Mutating a minibinder against a bacterial DUF5615 protein

The target is a bacterial DUF5615 domain-containing protein.

Target sequence: MHFLLDANMPRSAAGAVRAAGHECTHLRDTPLADASDAEIAEHARAGRLALMTRDFDFADERAYPPEEHAGIAVFWLPETAGADLVVQLVAAFMRENTCIAALPGRLAIVEFGRIRLRPKPAEWS

Starting binder: MTEEEFQEFAEWARKRMKEEGISEEKQEEAIKKAREFFFAMGMPPAEEGDYVHYFAFGFILNKVLN

This is the structural model for those sequences.
Amino acid sequence: MHFLLDANMPRSAAGAVRAAGHECTHLRDTPLADASDAEIAEHARAGRLALMTRDFDFADERAYPPEEHAGIAVFWLPETAGADLVVQLVAAFMRENTCIAALPGRLAIVEFGRIRLRPKPAEWS
Amino acid sequence: MTEEEFQEFAEWARKRMKEEGISEEKQEEAIKKAREFFFAMGMPPAEEGDYVHYFAFGFILNKVLN
């Protein structure tokens, strides 16, 4: 898969995604570094990029319907969390192969200890 | 994260530790450390309609086994 890291994600998180065998682009390395949330989401949708972000605006399913996207993963961490903790969570998420395979068309809320997925993957029942 | 949700995680984690041959004493120490970490993070409750998948157990084991 090809992941797009929003500007609020540490650049070093791209390394964790690549180490898991996926392509990764950080938004600040693109012409869209200063784009609005709507422009970022449309770029990810049209390019079939799985979006990784800490901004819960992207968890609004009415604004960003998950079924239209190649995946939206929103990482929940306190505002005070340093980059190292964010990278650890991304690395742990990338090891969950079943969740990664299910991510296209879904919203994932990624927290330490659990991943919440919407909609529920049928093949997991 | 509610206390009920944490207990669901803890049941999952104990099962994993038992499969790994970890003593009940070490299991309870790992669960205690995980609780302190998760509640310090202030995680919100899961919402209706969420499919919940528990993970990141390796972080907890590393704290106990080291």

All structures and changes in binding described here are computed predictions, not measurements.

Round 1 tries M1→N, and the variant is expected to be a weaker binder. The binder's N-terminal methionine rests against target R114, whereas with asparagine the model cannot place the binder reliably. A short polar side chain may be a poor substitute along the arginine's hydrocarbon stem.

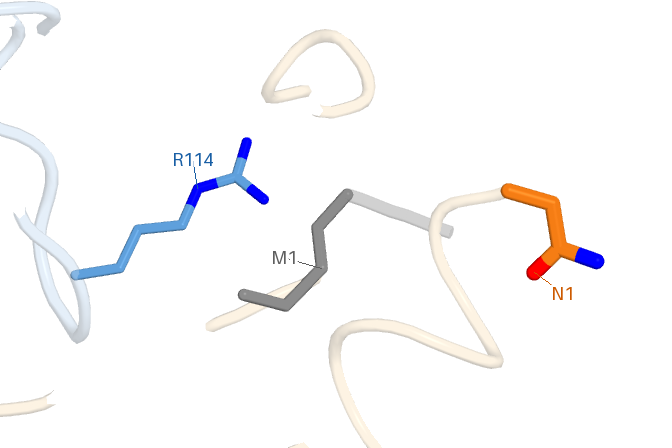
M1→N near target R114, overlaid on the parent's pose, with the old side chain gray, the new one orange and target residues blue. Throughout, dashed lines are the polar contacts of just the one model drawn; a bond that most other predictions lack is treated as absent in the text.

Round 2 combines P44→V/A46→D/F55→M, giving a poorer predicted binder. In the parent sequence, loop residue P44 touches target W76 and hydrogen-bonds through its backbone to target R114. A46 grazes the target, while F55 lies against its A92, F93, E96 and G113 to I115. The variant's placement is uncertain, and no single mutation can be blamed.

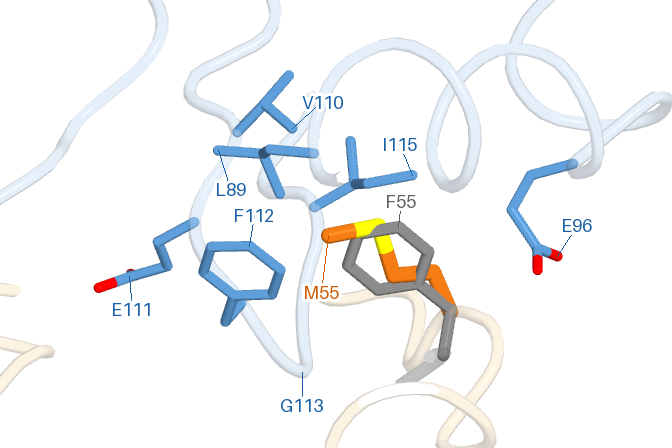
F55→M among target L89, E96, V110 to G113 and I115.

With D50→T in round 3, the modelled interface deteriorates. The loop aspartate forms salt bridges with target R116 and R118. Neutral threonine cannot do that, which may be why no dependable binding arrangement emerges.

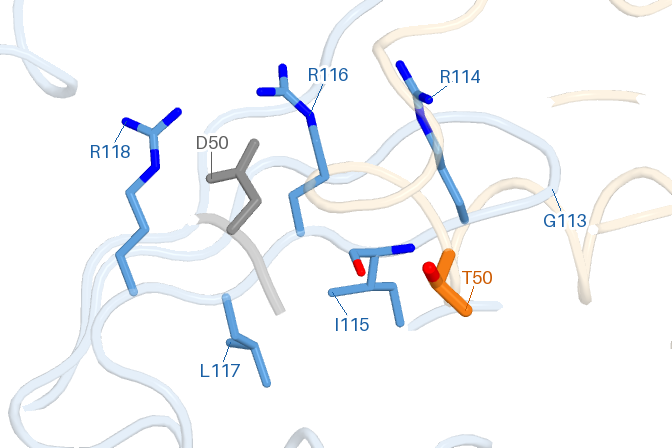
D50→T, overlaid on the parent's pose, beside target G113 to R118.

Round 4 makes F59→L, and the modelled interface improves. From the binder's third helix, phenylalanine only brushes target Q88, but leucine settles against both Q88 and F112. Binder I60 and K63 also reach target F112, and I60 meets target G113, suggesting that the smaller side chain lets the helix sit closer. This becomes the parent sequence.

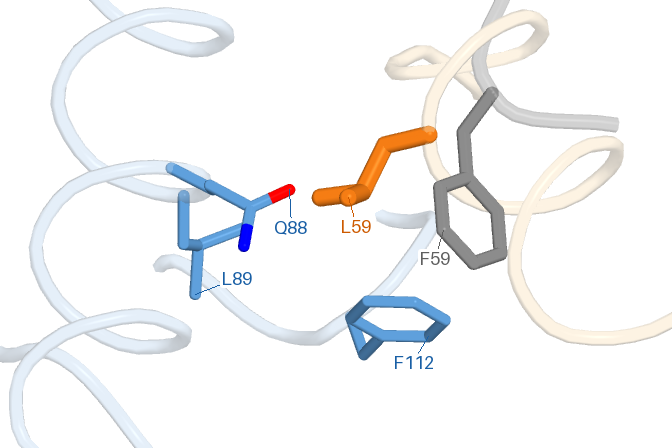
F59→L with target Q88, L89 and F112.

Round 5 tests A46→D alone and yields a poorer predicted binder. Alanine scarcely reaches target R114 and R116, while aspartate forms salt bridges with both, and binder P45 gains a backbone hydrogen bond to R116. These apparently favorable contacts do not explain the result, so the alanine stays.

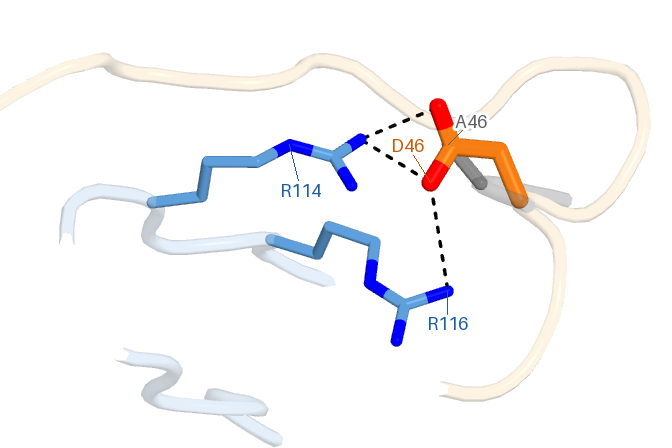
A46→D with target R114 and R116.

In round 6, E5→I is expected to be a much weaker binder. The glutamate, in the first helix, makes a salt bridge with target R114. Isoleucine removes that charge pairing, and the model no longer settles on a convincing complex. The bridge may help hold the helix against the target.

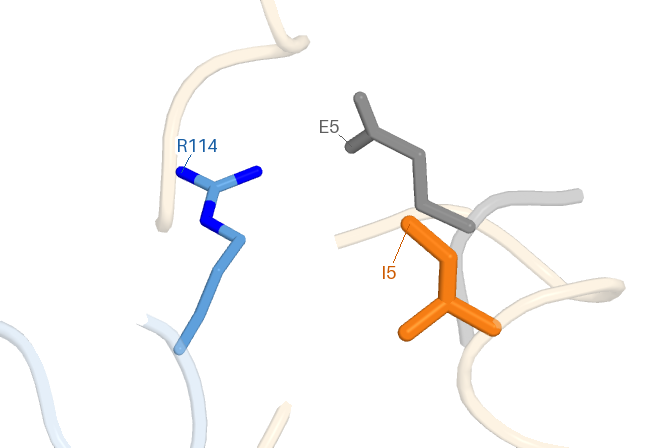
E5→I beside target R114.

P45→L, in round 7, is a poorer predicted binder. Either residue only skims target R114 and R116, and binder P44 gains a contact with target E111. The cost may lie in losing proline's stiffening of the loop, which contacts would not show.

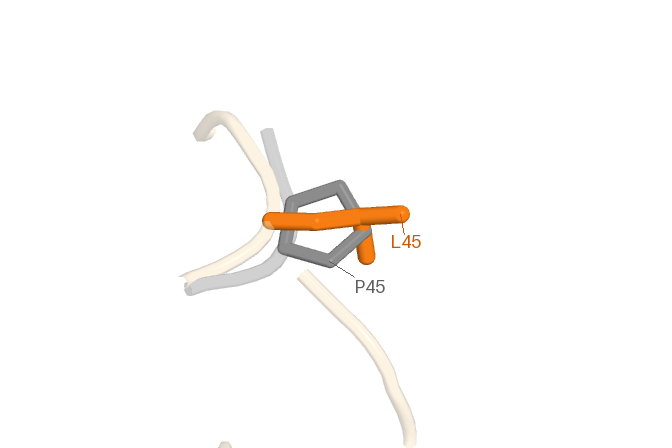
P45→L, with no target residue close enough to draw.

Round 8 brings F38→L/V52→I/N62→K, and the result is expected to be a stronger binder. L38, in the second helix, keeps the contact with target F112. On the binder's strand, the larger I52 touches target R116 as well as R114. Position 62, in the third helix, has no lasting target contact before or after.

Elsewhere, binder F9 reaches target G113, and binder K63 trades its contact with target F112 for a hydrogen bond to Q88. Binder M41 and I60 lose their packing against target W76 and G113, respectively. The gain cannot be assigned to one mutation, and all three enter the parent sequence.

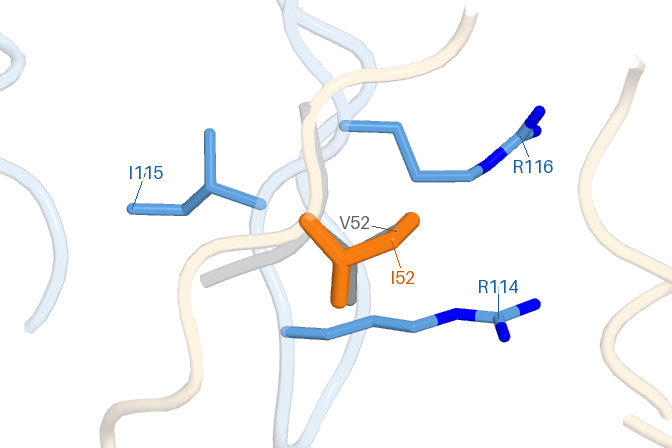
V52→I with target R114, I115 and R116.

Round 9, Y51→F, leaves predicted binding about the same. Both strand residues touch target L117 and pair with its backbone, and phenylalanine also meets target K120, P121 and W124. The hydroxyl appears dispensable, but the parent sequence keeps its tyrosine.

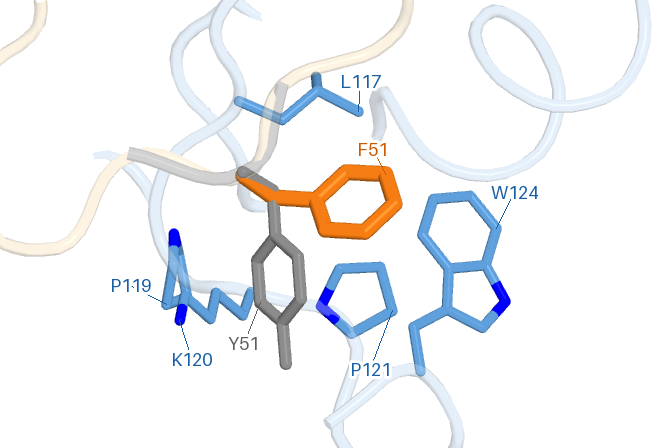
Y51→F with target L117, P119, K120, P121 and W124.

Round 10 makes the reversion L59→F, and the modelled interface deteriorates. The ring retains leucine's contacts with target Q88 and F112 and adds L85, but binder K63 loses its hydrogen bond to target Q88. Together with round 4, this suggests that leucine fits the space better, even when phenylalanine touches more.

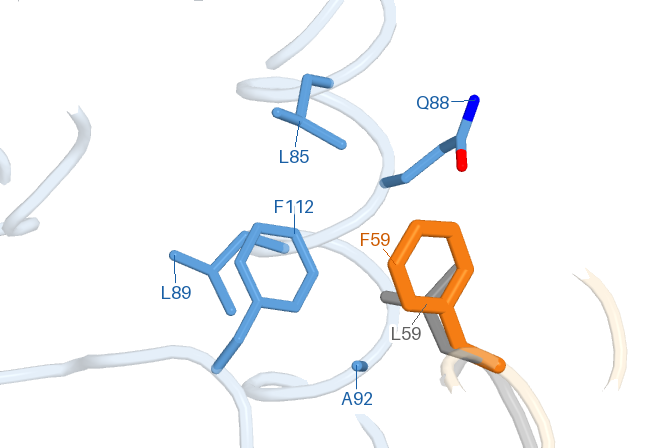
L59→F with target L85, Q88, L89, A92 and F112.

A56→G in round 11 gives a better predicted binder. The alanine, in the loop before the third helix, makes glancing contact with target A92 and G113. Glycine makes no steady contact, and binder F55 loses touch with target F93. Those losses do not explain the gain, though glycine's backbone freedom might ease the turn. G56 is carried forward.

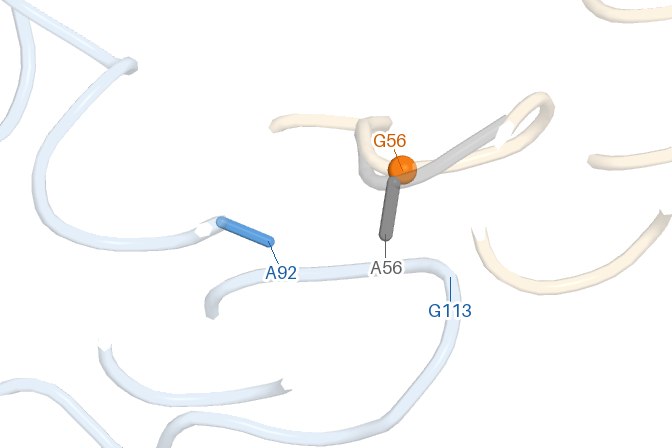
A56→G near target A92 and G113.

Round 12 tries E5→D, which is expected to be a weaker binder. The salt bridge with target R114 survives, while binder I52 loses target R116 and binder Y51 gains side-chain contact with target L117. With isoleucine also disfavored here, the position seems to need both glutamate's charge and its reach.

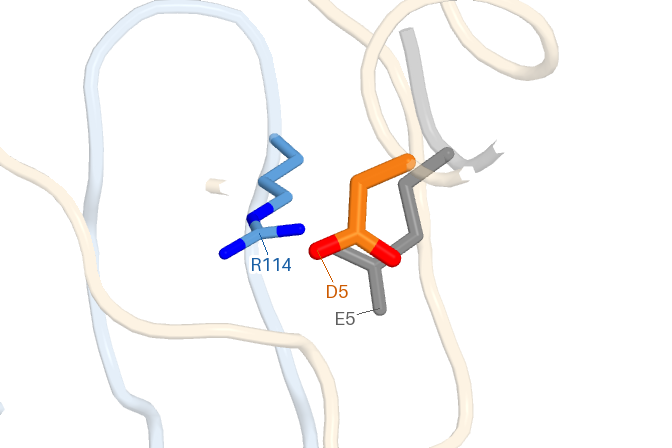
E5→D beside target R114.

The modelled interface deteriorates with F55→S in round 13. Serine keeps the backbone hydrogen bond to target G113 and the contact with E96, but gives up packing against A92, G113, R114 and I115. Binder Y54 and I60 also lose target R114 and F112, respectively. A small polar side chain probably leaves this partly hydrophobic patch underfilled.

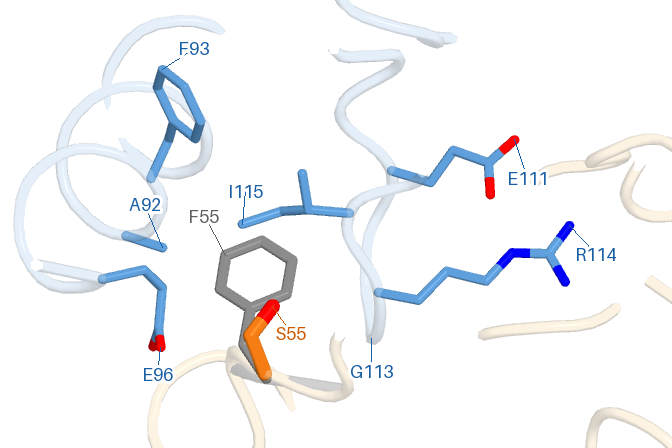
F55→S with target A92, F93, E96, E111 and G113 to I115.

Round 14 introduces F57→L, a better predicted binder. Neither side chain at this third-helix position has a sustained target contact, but binder F55 regains target F93. The effect is presumably indirect, perhaps through the binder's internal packing. L57 joins the parent sequence.

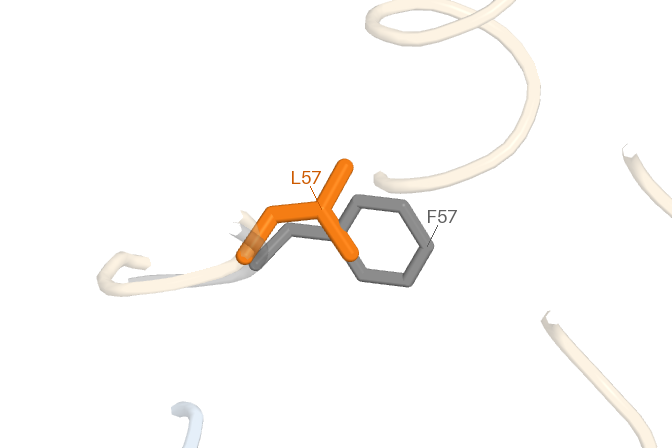
F57→L, with no target residue within drawing range.

With G42→S in round 15, the modelled interface deteriorates sharply. The loop glycine lies at the fringe of target W76. Serine gains a backbone hydrogen bond to it, while binder L59 loses target L89. That exchange hardly explains so large a drop, and the loop may need a backbone shape that glycine adopts more easily.

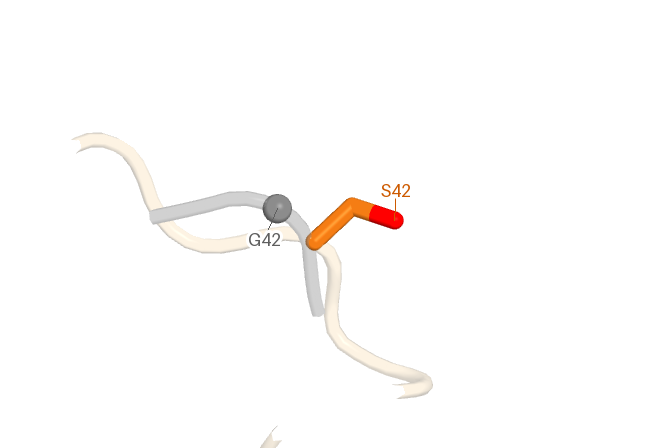
G42→S, shown without target residues because none is close enough.

Round 16, A46→W, produces a far poorer predicted binder. Where alanine skirts target R114 and R116, tryptophan reaches target F56 and I109 and makes a backbone hydrogen bond to R116. Binder E5 adds packing against target R114, but binder P44 loses its hydrogen bond to that arginine, and binder M43 loses target E111 and F112. The bulky ring seems to displace the loop. Both larger residues tried here fare worse than alanine.

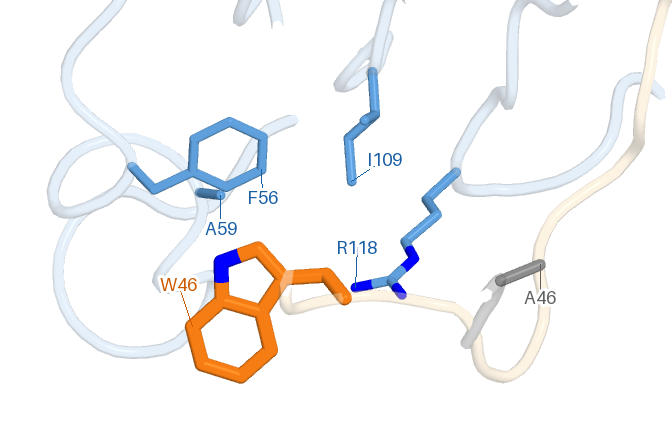
A46→W, with the parent overlaid on the variant's pose, near target F56, A59, I109 and R118.

In round 17, M1→E is expected to be a much weaker binder. Despite its complementary charge, glutamate does not keep methionine's contact with target R114. Binder M43 loses target W76, E111 and F112, and new contacts from binder P44, D50 and Y51 apparently do not compensate. As with asparagine, the result suggests that methionine's nonpolar chain suits this position better.

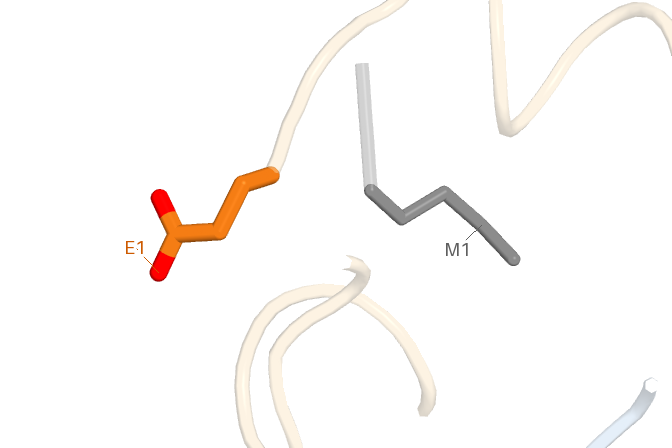
M1→E, with the parent overlaid on the variant's pose and no target residue near enough to draw.

The best design overall is the parent sequence from round 14, carrying F38→L/V52→I/A56→G/F57→L/F59→L/N62→K. It is a far better predicted binder than the start, and its interface is modelled with confidence.

Final binder: MTEEEFQEFAEWARKRMKEEGISEEKQEEAIKKAREFLFAMGMPPAEEGDYIHYFGLGLILKKVLN

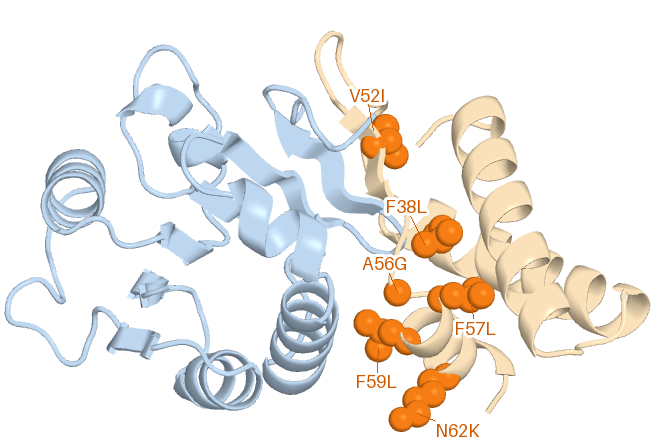
The final complex, with the target pale blue, the binder pale orange and side chains that differ from the start as orange spheres.

The predictions favor a binder that pairs its backbone with target G113, I115 and L117, here through F55, H53 and Y51. They favor a large hydrophobic side chain at binder position 55, and either aromatic tried serves at 51. The target's arginines are best met by glutamate at binder position 5 for R114 and aspartate at 50 for R116 and R118, with binder M1 and I52 providing nonpolar contact alongside.

Around target W76 and F112, the favored surface is hydrophobic, built from binder F37, L38, M41, M43, P44 and L59. The models prefer leucine to phenylalanine at binder positions 57 and 59, glycine at 42 and 56, proline at 45 and alanine at 46. They argue against polar replacements for binder M1 or F55, neutralizing E5 or D50, shortening E5, and adding bulk to the loop at 42 to 46, even when doing so creates a salt bridge or hydrogen bond.